The starting nanobody sat against coenzyme PQQ synthesis protein D (PqqD) from Sphingobacteriaceae, with CDR1 lying on the target's helices and CDR2 running beside one of its strands.

Target: MVNLQSILKRNDANFLASELGNETVIMDINTGDYLGLNEVSTDIWKMLQQPLAANDVVDNLLALYNVSRGECEKQTLAFLNQMLEQHMISISV

Starting nanobody: EVQLVESGGGLVQAGGSLRLSCVASGIFSFFLNSAWYRQPPGNERDWVATIRLSRTDYADSVKGRFTVSRDNAKNTLYLQMNSLEPEDTATYYCWDDTNDIWGQGTLVTVSS

Here is the predicted structure of the unmutated complex.
């Protein structure tokens, strides 16, 4: 479970990103499954090019989007937990 | 808050087609693992289709006639329903696993 202190890293060994038209697409190289990203999820994915704490992801999003901290934290953590569940990211220990 | 709003339901003759949409609101309007369910009149809610990443799965009763798809650039989940039968009459609901939320439903009525 991701919390605000969790340091997150991308699973770049098993997930490849590419641009298809106006959309960033991430593919699981082992299964062939893929996911198109929207603007906010693309921003988060790019922020994680280097390991980053979830709170730092939130801080960066608050600089980009007009949203309350509470709502940003809630939705960022929900998104990151889904990425963790799909193995697209991991928690650095 | 993230909210889901279905649309596209209505009255259609047997053999017809409809496309349902489910739009997610909020700054993280994002579909990852999602599904369509339906509730026929006087019956329980039944699973229709699931999309997980790019993998799609369908209930046997709709396989080959219905297609689930997703467009995260528009924060929208779709259900394309072809070759509709009176047995497809139901309220259709979208569900999203990320926030464990349901839409309000959209009524589809298929007349013979």

Residues are numbered sequentially along each chain, not by an antibody scheme. All structures and outcomes here were computed, and none was measured experimentally. In CDR1, F28 lay among the target's V40, L61, C72 and Q75, while in CDR2, S54 paired backbones with the target's Y34. Each candidate was made by substitution in the best design so far, the parent, and compared with it.

The first candidate, F30L/L53P, altered binder residues that had packed on the target's N38 and F79 (F30) and its D33 and L35 (L53). It was predicted to diminish binding sharply, and no reliable pose emerged. Proline may have distorted the strand pairing next door, though either substitution could have been responsible.

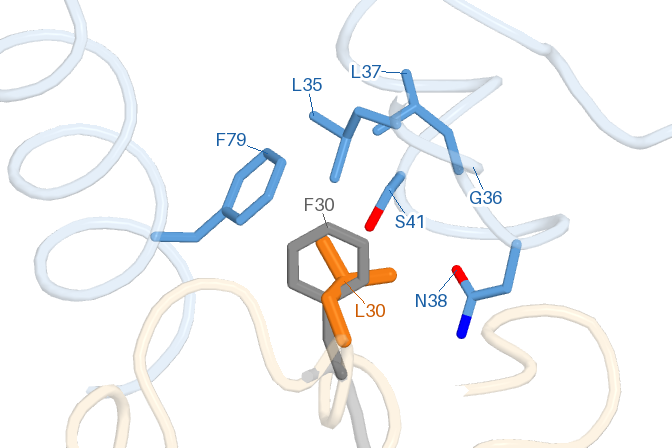
F30L near the target's N38 and F79, with the old side chain gray, the new one orange and target residues blue. Here and below, any dashes link polar atoms that lie close in one sampled model; the text counts only contacts that most of the models share.

I27Y/T98W enlarged two residues, the first resting on the target's V67 and the second on its A78 and Q82. Predicted binding diminished, and the nanobody could not be placed with confidence. One or both aromatic rings may have been too bulky.

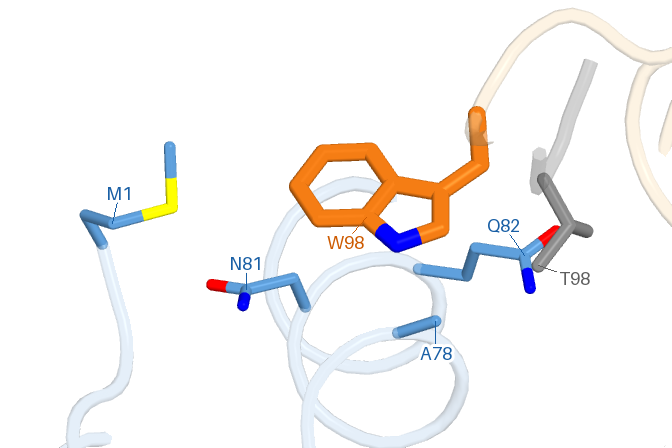
T98W beside the target's A78, N81 and Q82.

N33P replaced an asparagine that only grazed the target's Q82 and Q86. This was predicted to diminish binding and left the pose uncertain. With so little contact to lose, proline's constraint on the CDR1 backbone was a plausible cause.

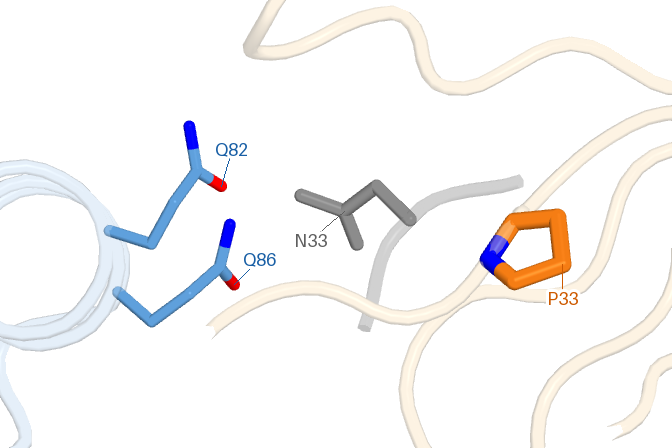
N33P, overlaid on the parent's pose, near the target's Q82 and Q86.

L32I reshaped a side chain lying on the target's L35 and Q82. The substitution was predicted to boost binding, and this candidate became the parent. Isoleucine kept both neighbors and added the target's F79, suggesting that branching nearer the backbone suited this largely hydrophobic patch.

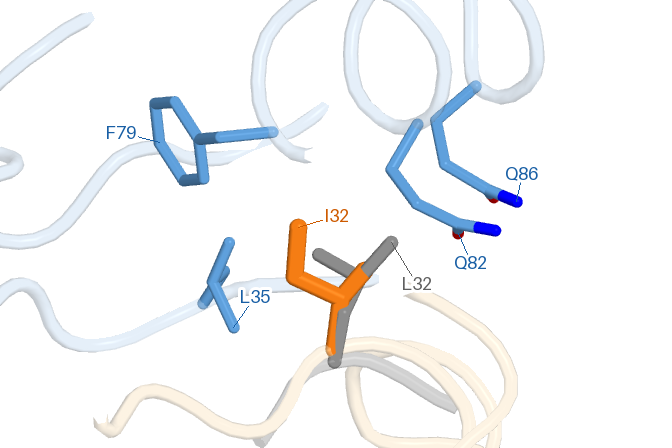
L32I among the target's L35, F79, Q82 and Q86.

R55N removed an arginine that formed a salt bridge with the target's D33. Binding was predicted to diminish. Asparagine made no lasting contact, and the binder's I32 shifted from the target's F79 and Q82 toward Q86. Losing a positive charge near the aspartate probably loosened the fit.

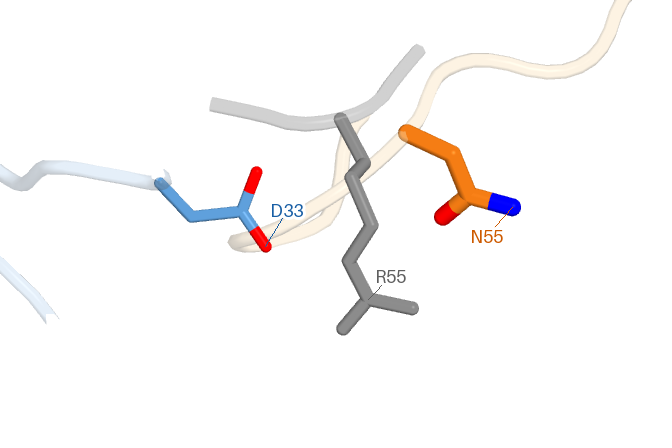
R55N opposite the target's D33.

I27V/I32V shortened two isoleucines, one on the target's V67 and the other on its L35, F79 and Q82. Predicted binding was essentially unchanged, so the parent stayed. The binder's V27 added the target's Y65 while V32 lost F79, and these effects may have offset each other.

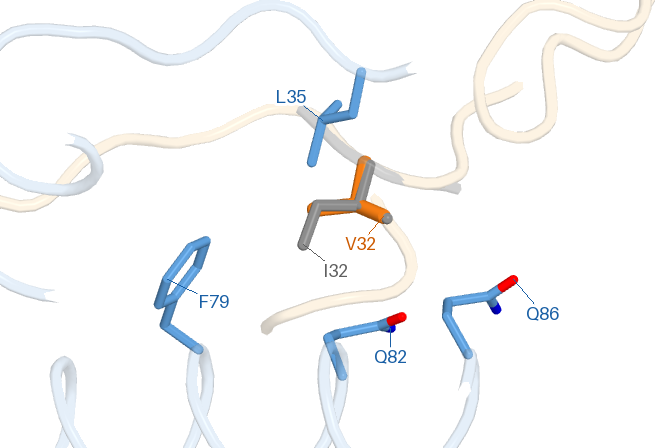
I32V among the target's L35, F79, Q82 and Q86.

In F31L/L53I, the phenylalanine had merely brushed the target's L35, whereas the leucine now packed on its D33, L35, Q86 and M88. The pair was predicted to diminish binding greatly, with no dependable pose. Leucine's particular shape may have mattered, or F31 may have supported its own loop.

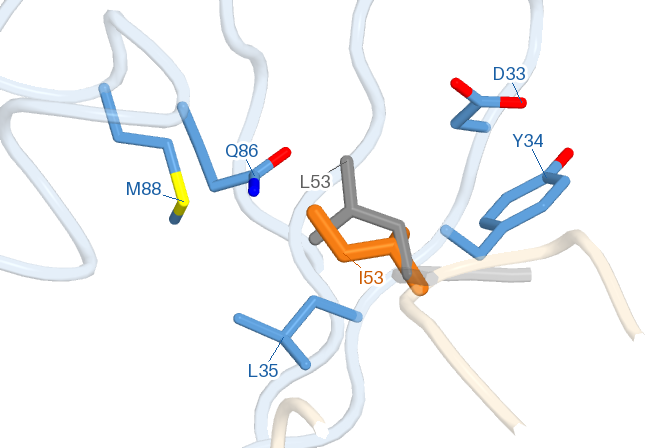
L53I near the target's D33, L35, Q86 and M88.

G26A/L53E changed the same leucine along with a glycine that had no stable target contact. A steep fall in binding was predicted, and the placement became unreliable. Glutamate would have brought negative charge beside the target's D33 and hydrophobic L35, although alanine could also have strained CDR1.

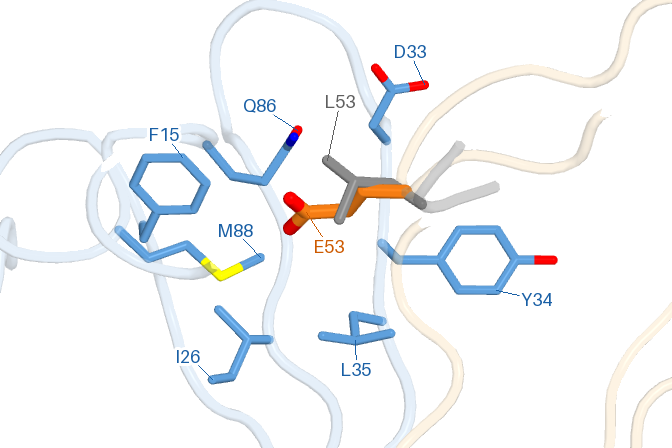
L53E, overlaid on the parent's pose, near the target's D33, L35 and M88.

S29Q/F30M replaced a serine whose backbone hydrogen-bonded to the target's N38 and a phenylalanine resting on its F79. Together they were predicted to boost binding greatly, and both were carried forward. The binder's Q29 hydrogen-bonded to the target's S41 and to the backbone at G36 and N38, and it packed on L37, while M30 only skimmed Q75. Nearby, the binder's I27 gained a backbone hydrogen bond to N38. Glutamine's long polar reach offered a likely explanation, but neither substitution was tried alone.

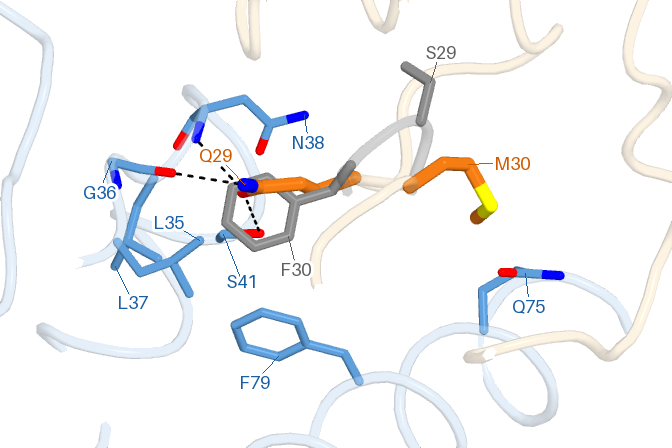
S29Q/F30M with the target's G36, L37, N38, S41, Q75 and F79.

D96N neutralized a CDR3 aspartate that made no persistent contact with the target. It was predicted to diminish binding severely. The asparagine also stayed clear, but the binder's I27 and Q29 lost hydrogen bonds to the target's N38 and G36, respectively, while other bonds formed. The contacts did not explain so large an effect.

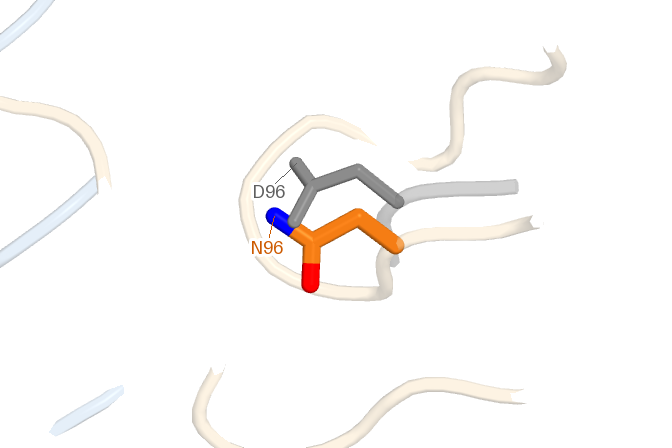
D96N, with no target residue close enough to be drawn.

R52T/S54M exchanged an arginine at the fringe of the target's E85 and Q86, and the serine that bonded to its Y34 through both backbone and side chain. Predicted binding diminished drastically, and no trustworthy pose remained. Methionine could not supply serine's hydroxyl bond, and losing arginine's charge may have contributed.

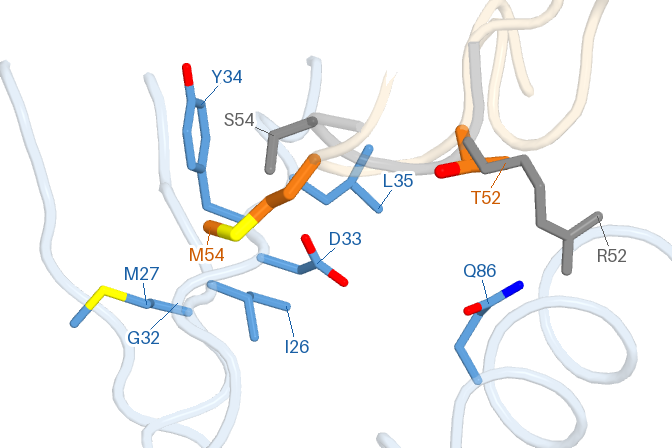
R52T/S54M, overlaid on the parent's pose, near the target's D33, Y34 and Q86.

D96N/D97R again changed the noncontacting D96, this time with an aspartate that lay near the like-charged E85 of the target. The combination was predicted to boost binding and became the parent. The binder's N96 grazed the target's Q82 and R97 made no stable contact, while F28 gained packing on the target's I44, L61 and T76 and left C72. Since D96N alone had fared poorly, the benefit appeared to depend on D97R, perhaps through relief of repulsion from E85.

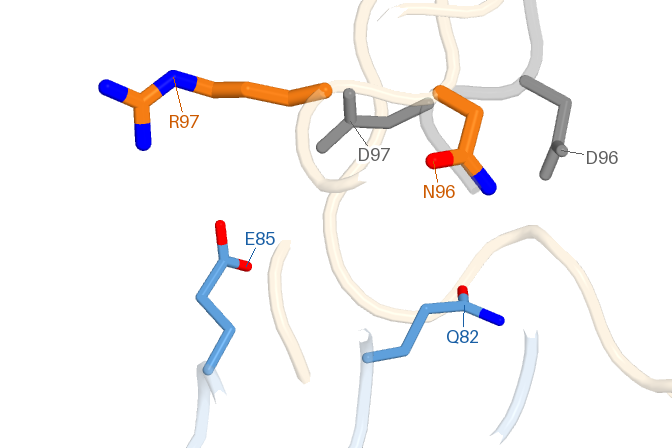
D96N/D97R near the target's Q82 and E85.

F28S removed the ring lodged among the target's V40, I44, L61, Q75 and T76. This single substitution was predicted to diminish binding greatly, and the pose was no longer dependable. A small polar serine presumably left that hydrophobic pocket unfilled.

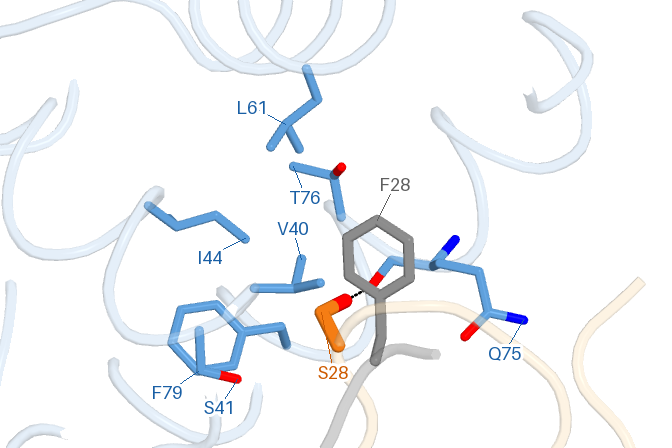
F28S among the target's V40, I44, L61, Q75 and T76.

R55K put lysine in place of the arginine bridging to the target's D33. Predicted binding held about level, and the parent was retained. Lysine made only a glancing contact with D33. Set beside the asparagine result, this suggested that nearby positive charge could suffice without a close salt bridge.

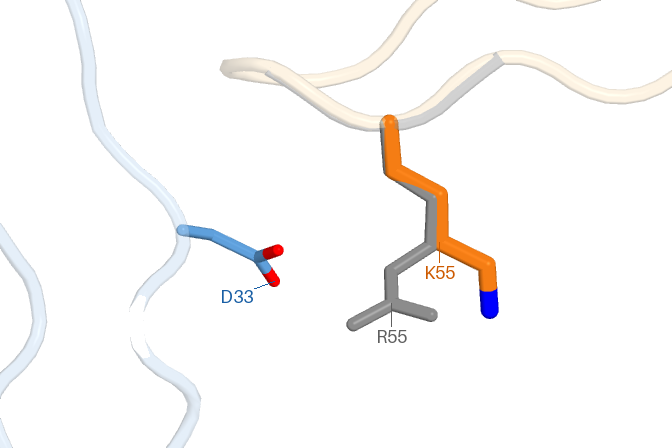
R55K opposite the target's D33.

S54R/R55K changed both the serine paired with the target's Y34 and the arginine paired with its D33. The candidate was predicted to diminish binding markedly. The binder's R54 left Y34, forming a salt bridge with the target's D28 and packing on its F15 and Q86, while the binder's K55 and R52 no longer bridged to D33. As R55K alone had been tolerated, the large residue at position 54 had probably displaced the strand pairing.

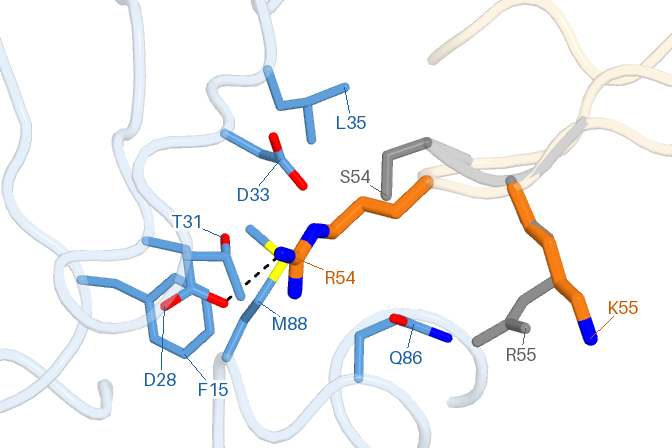
S54R/R55K, with the parent overlaid on the new pose, near the target's F15, D28, D33 and Q86.

N33L/L53Q replaced an asparagine that by now hydrogen-bonded to the target's E85 and the leucine on its D33, L35 and Q86. A large drop in binding was predicted, without a credible pose. The candidate surrendered both a polar partner and hydrophobic packing, and either loss could have been decisive.

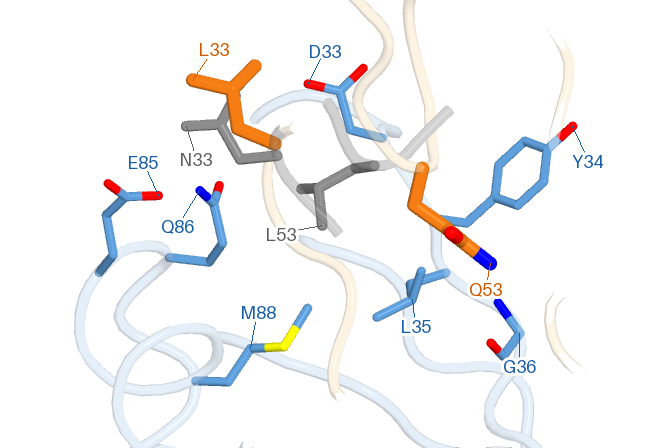
N33L/L53Q, overlaid on the parent's pose, near the target's D33, L35, E85 and Q86.

The best design overall carried S29Q/F30M/L32I/D96N/D97R. It had a confidently modelled interface and was predicted to bind far better than the starting nanobody.

Final nanobody: EVQLVESGGGLVQAGGSLRLSCVASGIFQMFINSAWYRQPPGNERDWVATIRLSRTDYADSVKGRFTVSRDNAKNTLYLQMNSLEPEDTATYYCWNRTNDIWGQGTLVTVSS

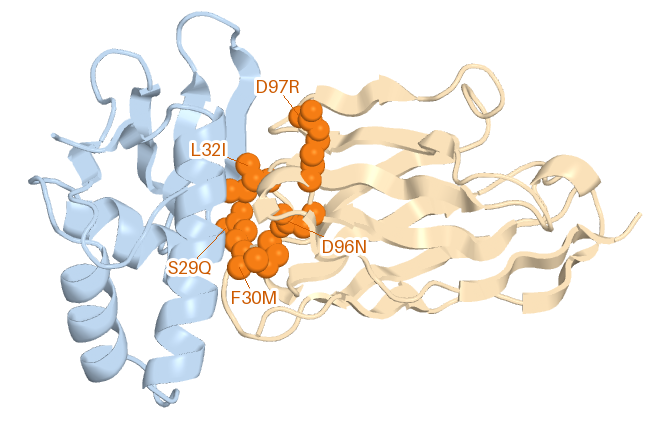
The final complex, with the target pale blue, the binder pale orange and side chains that differ from the start as orange spheres.

Against this target, the predictions favored a CDR1 with a large hydrophobic anchor, F28, in the pocket around the target's V40, I44 and L61. Beside it they favored a long polar Q29, reaching the target's S41 and nearby backbone, introduced together with M30, which finally rested on the target's A78 and F79. A branched I32 suited the target's L35 and F79, and the polar N33 met its E85.

In CDR2, the favored arrangement kept a small, hydrogen-bonding S54 against the target's Y34 and positive charge near its D33, supplied by R52 and by arginine or lysine at position 55. Leucine was the safest choice at binder position 53, although every unfavorable replacement there came with a second substitution. In CDR3, the predictions preferred N96 and R97 together to an acidic pair near the target's E85. They argued against shrinking F28, placing proline at position 33, enlarging S54, removing the charge at position 55, or making D96N on its own.